# Mutating a nanobody against a Flavobacteriaceae toxin

The target was a toxin from Flavobacteriaceae.

Target sequence: MGNYKLSSRATVDISDIYMYGINKFGVKLSKSYVLELHQNLNLLIKHKELWRPAFYIKNGLFKYSYKSHIIFFVEDEHFVFISRILHKTMDFRSHL

Starting nanobody, numbered sequentially along the chain: QVQLQESGGGLVAAGGSLRLSCAASGNVDFILSTGWYRQAPGKERELVASIGMFGQAGYADSVKGRFTISRDNAKNTVYLAMASLKPEDTAVYYCAANRLFGPNSLEDFKRASHYWGQGTQVTVSS

In silico complex, binder last:
């Protein structure tokens, strides 16, 4: 399937990224960043060559870096399931 | 500080159509998702449709194929087009908005804290 699905936590992650961006950089740049994240999520579906293993965190987990954030995801039968979108400075194991 | 104002309710014959509007004002940049709830007398409030920042829409089974949610970002307004209306659709319809990015399901939308409109009555006569 050529679609992705966000976990409930990943939905909150993107919301927090947007809110942080408004406060730090303003509405225009924050909307642009979230739009770019959305576009990159769609890109990941089409291009498995971009996937990087993150099995040192959890079996079957993949990652993809976009600017200041890392997208963590797993492949399901019918879609790519986005587990979290975390800032690159975070301790990923405590959040996954 | 977000205010939501619903409009477009009224009386309509079964089989008819209505379009509800939810105009948002105030700090609208903090709204990422908007949805429509309805509550009939003596019943629990039901989420019937939601739409995310980039147009991702979800529908309850009871309205799927008959209701369409859409948004006009320039006007900060979300619409609920209701077609093939049935007496069972009679309810007060409430607009709700929150800061969740594109929820995957209506259940995800429900978990957010909402800003609420005042409601608009839709009455579908037999």
């Amino acid at each position: 399937m050529g679609n992705y699905k966000l976990s409930s936590r990943a939905t909150v992650d993107i919301s927090d990224i947007y809110m942080y961006g408004i406060n730090k950089f303003g509405v225009k740049l924050s909307k642009s960043y979230v739009l770019e994240l959305h576009q990159n999520l769609n890109l990941l579906i089409k291009h498995k060559e971009l996937w990087r293993p993150a099995f040192y965190i959890k079996n079957g987990l993949f990652k993809y870096s976009y600017k200041s954030h890392i997208i963590f995801f797993v492949e399901d039968e019918h879609f790519v399931f986005i587990s979290r979108i975390l800032h690159k400075t975070m301790d990923f194991r405590s959040h996954l | 500080q977000v205010q939501l104002q619903e409009s477009g309710g009224g009386l309509v014959a079964a089989g008819g159509s209505l379009r509800l509007s939810c105009a948002a004002s105030g700090n609208v940049d903090f709204i990422l998702s908007t949805g429509w709830y309805r509550q009939a007398p003596g019943k629990e409030r039901e989420l019937v449709a939601s739409i995310g920042m980039f147009g991702q829409a979800g529908y309850a089974d009871s309205v799927k194929g008959r209701f369409t949610i859409s948004r006009d970002n320039a006007k900060n307004t979300v619409y609920l087009a209701m077609a093939s209306l049935k007496p069972e659709d009679t309810a007060v319809y409430y607009c709700a908005a929150n800061r969740l990015f594109g929820p995957n399901s209506l259940e995800d939308f429900k978990r957010a804290s909402h800003y609420w409109g005042q409601g608009t009555q839709v009455t579908v006569s037999s």

All structures and binding effects described here were computed with a model rather than measured.

## Step 1: D29I, L100I and G102L

Against the starting design, D29I, L100I and G102L together likely lost on predicted binding, by a wide margin. The binder's Asp29 in CDR1 had formed a salt bridge with target Lys31, a backbone hydrogen bond to Tyr18 and a contact with Val27. In CDR3, Leu100 had rested on target Thr11, while Gly102 only grazed the surface. The variant could not be placed reliably, so no single mutation could be blamed. The starting sequence remained the working design.

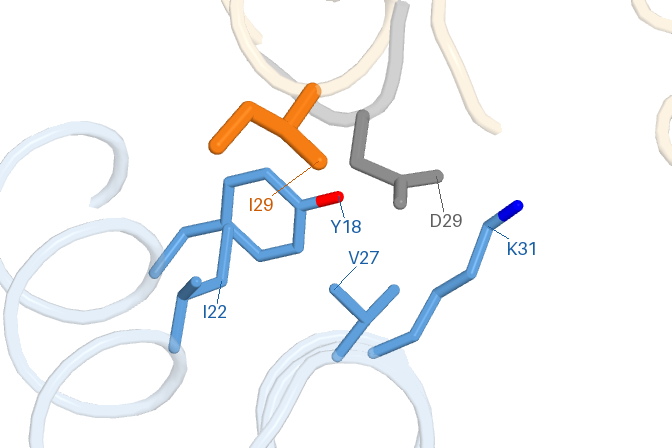
D29I, with the old side chain in gray, the new one in orange, and target Tyr18, Ile22, Val27 and Lys31 in blue. The close-ups each come from a single predicted structure, whose polar contacts are dashed; only those that persist from model to model count as bonds in the text.

## Step 2: F101D

Carrying F101D, the nanobody was predicted to be a far weaker binder than the working design. Phe101 in CDR3 had sat against target Leu6, Ile14 and Val34, with a backbone hydrogen bond to Ser15. No dependable pose emerged with aspartate. A short, charged side chain presumably could not replace an aromatic ring on this hydrophobic patch, and Phe101 stayed.

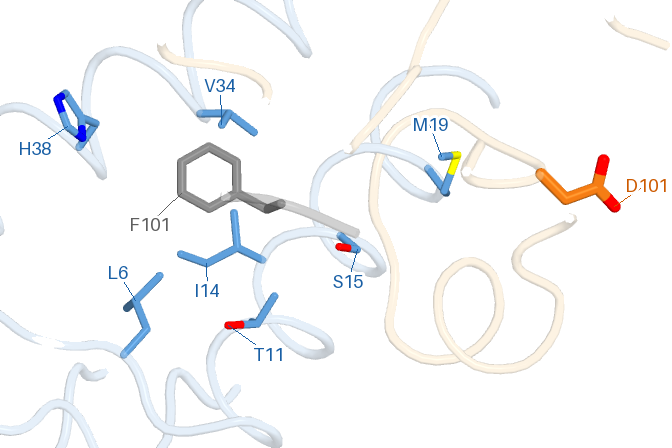
F101D laid onto the earlier design's pose, near target Leu6, Ile14, Ser15 and Val34.

## Step 3: D29N, G102F and N104S

Modelled binding after D29N, G102F and N104S was worse than that of the working design. The binder's Asn29 still met target Tyr18 and Val27 but, being neutral, lost the salt bridge to Lys31. In CDR3, Ser104 kept the hydrogen bond to the backbone of target Leu6 without asparagine's packing against Lys5 and Leu6.

The new Phe102 reached target Leu6 and His38, while binder Phe101 lost target Leu6 and binder Phe54 lost target Val34. The added ring may have displaced them, though its effect was not isolated. None of these mutations was kept.

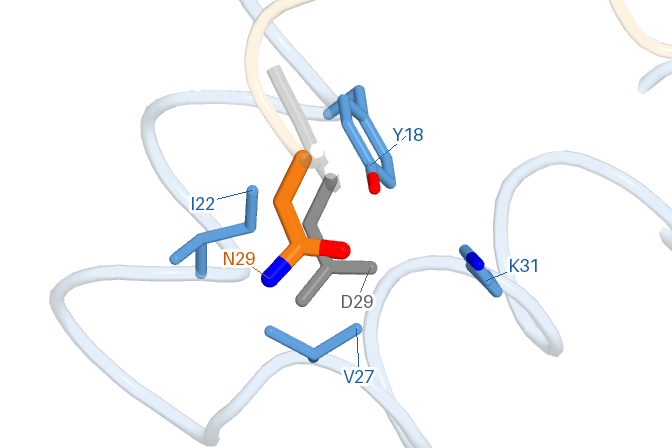
D29N beside target Tyr18, Ile22, Val27 and Lys31.

## Step 4: D108L

D108L was expected to improve binding. Asp108 in CDR3 had hydrogen-bonded to target Ser8, and leucine leaned on that serine instead. Elsewhere, binder Asn104 lost its hydrogen bond and packing with target Leu6. One possible reading was that the aspartate's hydrogen bond had not repaid the cost of partly shielding a charge from water. Leu108 entered the working design.

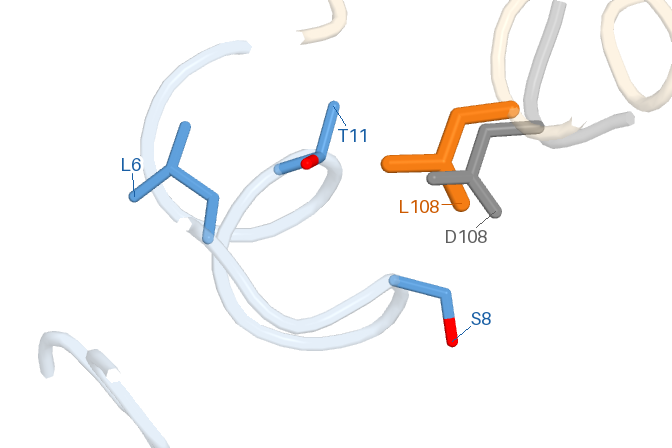
D108L with target Leu6, Ser8 and Thr11.

## Step 5: N104G

Entry note: the N104G variant was predicted to bind the target more tightly than the working design. Asn104 in CDR3 had by then shifted its hydrogen bond to the backbone of target Tyr4, whereas glycine made no lasting contact. The contacts did not explain the gain, although glycine's flexible backbone might have eased the loop's fit. Gly104 was carried forward alongside Leu108.

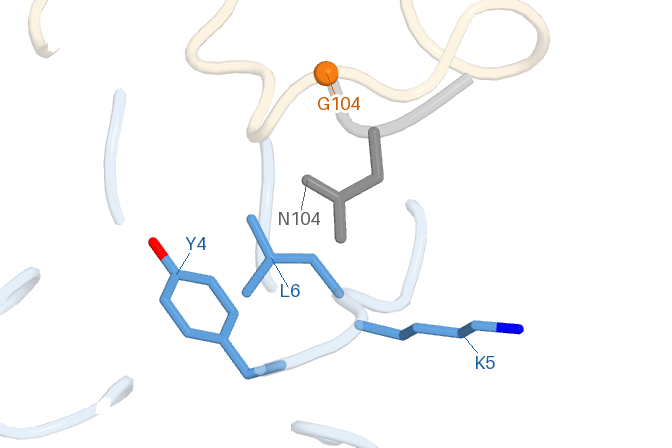
N104G next to target Tyr4, Lys5 and Leu6.

## Step 6: F54M

For F54M, the model expected binding to fall sharply. Phe54 in CDR2 had covered Val34, Leu35 and His38 on a target helix, and methionine retained only Leu35 and His38. Binder Gln56, Pro103 and Arg111 also lost their respective contacts with target His38, Leu6 and Ser8. This suggested that the flat, rigid ring helped seat the wider interface in a way a flexible chain could not. The mutation was dropped.

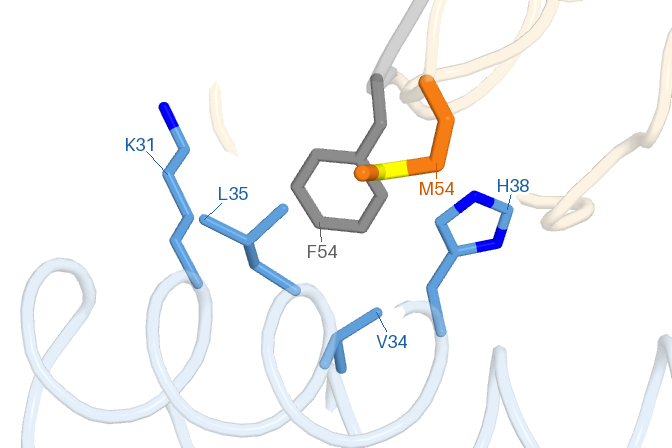
F54M with target Lys31, Val34, Leu35 and His38.

## Step 7: L32A

Against the working design, L32A likely lost heavily on predicted binding. Leu32 in CDR1 had lain against target Ser15 and Tyr18, about a helical turn apart. With alanine, the model found no convincing arrangement of the complex. A methyl group was probably too small to fill the space beside the tyrosine ring, and Leu32 was retained.

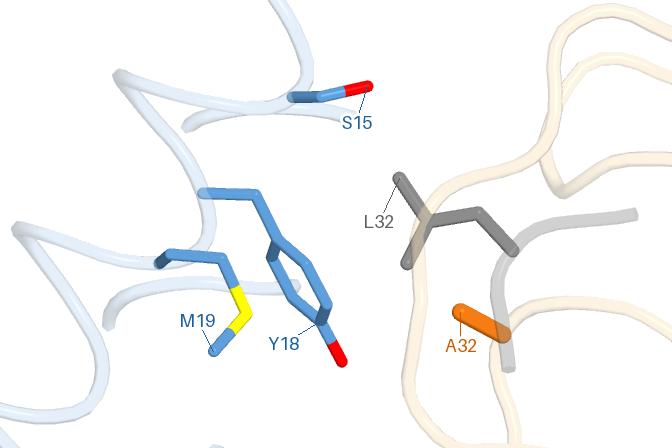
L32A beside target Ser15, Tyr18 and Met19.

## Step 8: F30N, L100I and L108G

Carrying F30N, L100I and L108G, the nanobody was predicted to be a weaker binder than the working design. Phe30 in CDR1 had touched target Met19 and Ile22, but asparagine reached only Met19. In CDR3, Leu100 had nestled against target Thr11 and Val12, whereas isoleucine merely brushed Thr11 and Ser15. Binder Gly108 gave up the contact with target Ser8.

The salt bridge from binder Asp29 to target Lys31 also went, as did the hydrogen bond from binder Arg111 to target Ser8. Thinner packing at several sites plausibly added up, and the set was discarded.

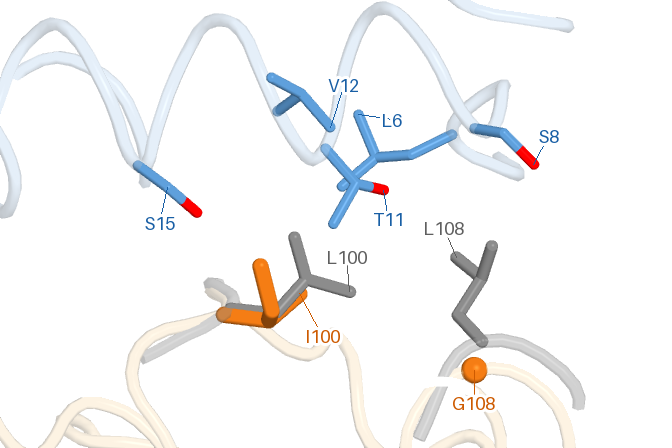
L100I and L108G near target Ser8, Thr11, Val12 and Ser15.

## Step 9: L32P

Computed binding after L32P was far worse than that of the working design. The CDR1 leucine that had met target Ser15 and Tyr18 was gone, and the variant had no trustworthy pose. Proline is nonpolar, but it probably lacked leucine's reach and may also have bent the loop. It was not kept.

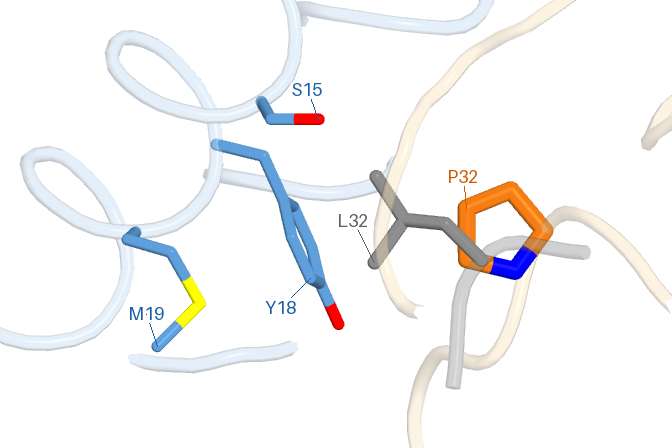
L32P with target Ser15, Tyr18 and Met19.

## Step 10: L32S

L32S was expected to weaken binding greatly. Without Leu32 against target Ser15 and Tyr18, the model again could not settle the binder into place. Alanine, proline and polar serine had now fared alike, which pointed to the loss of leucine's hydrophobic bulk as the shared cause. The working design was unchanged.

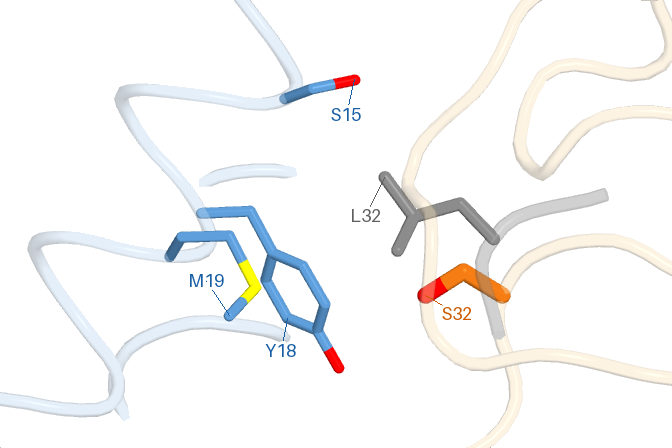
L32S next to target Ser15, Tyr18 and Met19.

## Step 11: F54I

Entry note: the F54I variant was predicted to bind less tightly than the working design. Where the CDR2 phenylalanine had spanned target Val34, Leu35 and His38, isoleucine met only His38, and binder Gln56 lost its own contact with that histidine. Hydrophobicity alone seemed insufficient without the ring's breadth. The contacts did not explain why isoleucine cost less than methionine had. Phe54 stayed.

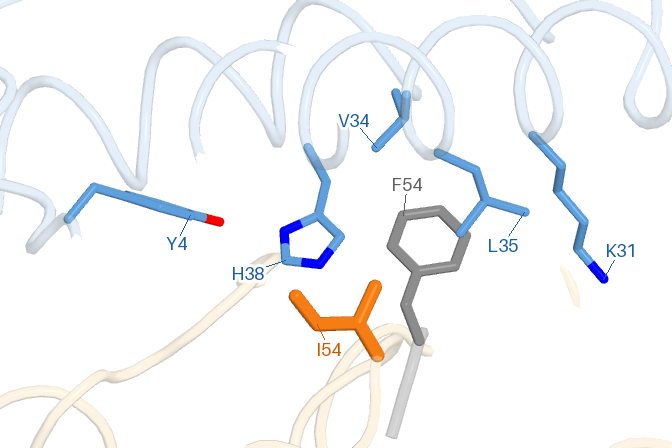
F54I near target Lys31, Val34, Leu35 and His38.

## Step 12: L32A, L100V and L108M

For L32A, L100V and L108M together, the model expected binding to fall steeply. Binder Leu32 had contacted target Ser15 and Tyr18, while in CDR3 Leu100 had met target Thr11 and Val12, and Leu108 target Ser8. The new contacts were unknown because the pose was uncertain. L32A alone had already produced a large predicted loss, so little could be inferred about the CDR3 mutations. All were dropped.

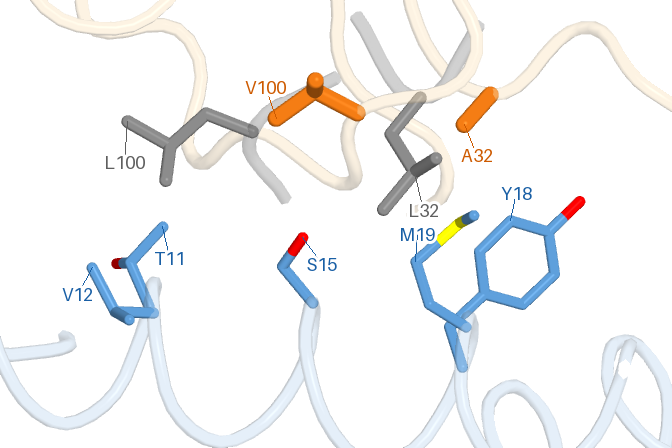
L32A and L100V with target Thr11, Val12, Ser15, Tyr18 and Met19.

## Step 13: F30T, F101Y and P103V

Against the working design, the combination of F30T, F101Y and P103V likely won on predicted binding. Tyr101 in CDR3 preserved the ring's packing with target Leu6, Ile14 and Val34 and the backbone hydrogen bond to Ser15, and added a hydrogen bond to His38. Binder Val103 touched target Leu6, as proline had. Thr30 in CDR1 kept target Met19 but let go of Ile22.

The tyrosine hydroxyl may have helped by finding a polar partner beside the hydrophobic patch, but no variant tested it alone. All three mutations joined the working design.

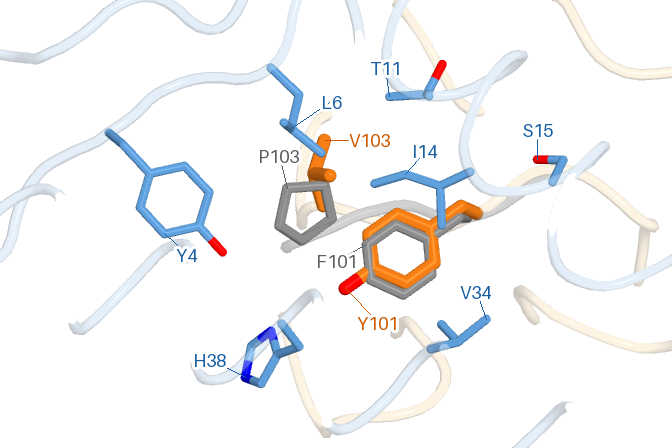
F101Y and P103V among target Leu6, Ile14, Ser15, Val34 and His38.

## Step 14: G102I

Carrying G102I, the nanobody was predicted to be a much weaker binder than the working design. Gly102 in CDR3 had no persistent target contact and the variant could not be positioned with confidence, so contacts offered no explanation. A branched side chain may have strained the loop when flanked by Tyr101 and Val103. The working design kept its glycine at this step.

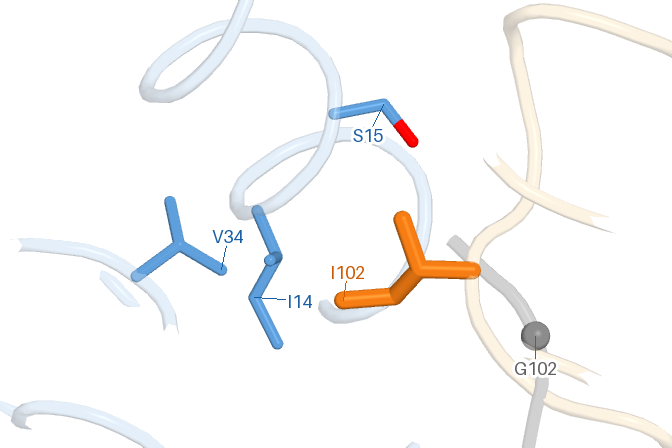
G102I with target Ile14, Ser15 and Val34.

## Step 15: R99L

Modelled binding after R99L was far worse than that of the working design. Arg99 in CDR3 had lain against target Met19, and the leucine variant yielded no reliable complex. Leucine would ordinarily suit a methionine neighbour, so arginine's length or charge may have mattered in ways this contact did not reveal. Arg99 was retained.

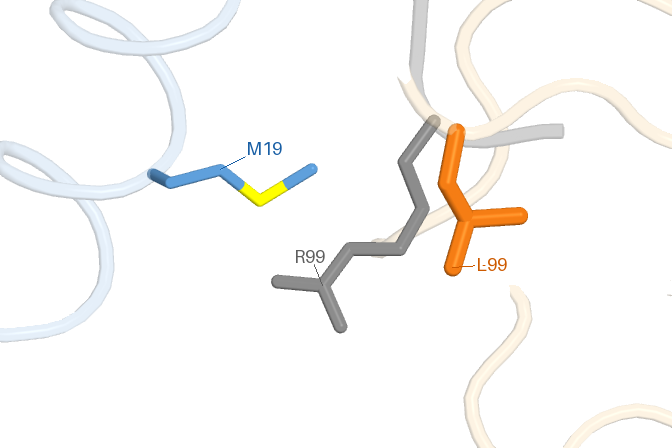
R99L laid onto the earlier design's pose, beside target Met19.

## Step 16: Y101F, G102I and V103P

Together, Y101F, G102I and V103P were expected to improve binding. In CDR3, the restored Phe101 traded tyrosine's hydrogen bond to target His38 for packing against it and kept its other contacts. The restored Pro103 reached target Tyr4 as well as Leu6, while binder Ile102 only skimmed target Thr11. Binder Asp29 lost its salt bridge to target Lys31, and binder Leu100 lost target Thr11.

Ile102 had been predicted to do great harm between tyrosine and valine, yet was accommodated between phenylalanine and proline. Its effect therefore seemed to depend on its neighbours, perhaps through loop shape. These mutations were kept.

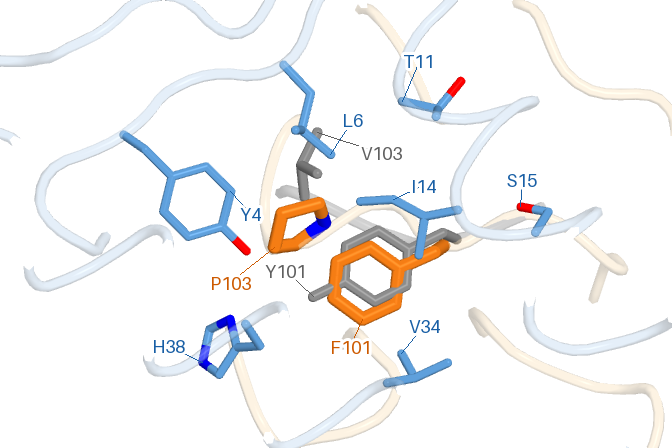
Y101F and V103P among target Tyr4, Leu6, Ile14, Ser15, Val34 and His38.

## The resulting design: F30T, G102I, N104G and D108L

The design from step 16 was the best overall. It had a confidently modelled interface and was predicted to bind far better than the starting nanobody.

Final sequence: QVQLQESGGGLVAAGGSLRLSCAASGNVDTILSTGWYRQAPGKERELVASIGMFGQAGYADSVKGRFTISRDNAKNTVYLAMASLKPEDTAVYYCAANRLFIPGSLELFKRASHYWGQGTQVTVSS

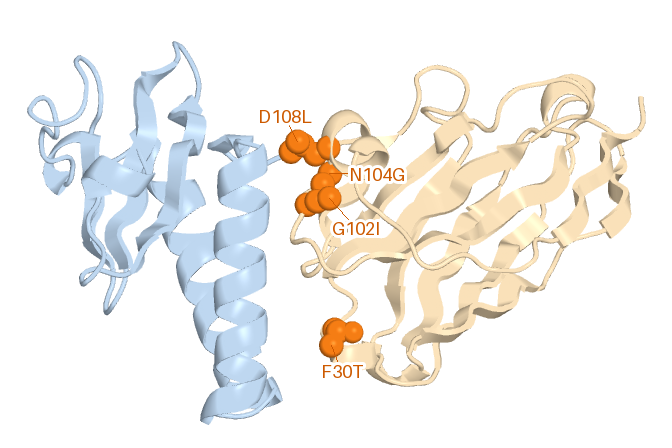
The whole final complex, with the target in pale blue, the binder in pale orange and the side chains that differ from the start as orange spheres.

## What this target wants from a binder

The predictions favored a largely hydrophobic interface built on binder positions 32, 54 and 101. Position 32 needed leucine's bulk against target Ser15 and Tyr18. Position 54 did best with phenylalanine across target Val34, Leu35 and His38. Position 101 called for an aromatic ring on target Leu6, Ile14 and Val34, with phenylalanine and tyrosine each appearing in improved designs.

Around that core, the predictions favored arginine at 99 beside target Met19, leucine over aspartate at 108 beside target Ser8, and glycine over asparagine at 104. Threonine was acceptable at 30, and the salt bridge from binder Asp29 was not essential. Binder Leu100 was replaced only alongside other mutations, so its own importance stayed uncertain.

The predictions argued against small residues or proline at 32, methionine or isoleucine at 54, leucine at 99 and aspartate at 101. Bulk at 102 called for care, having been favored only as isoleucine between binder Phe101 and Pro103.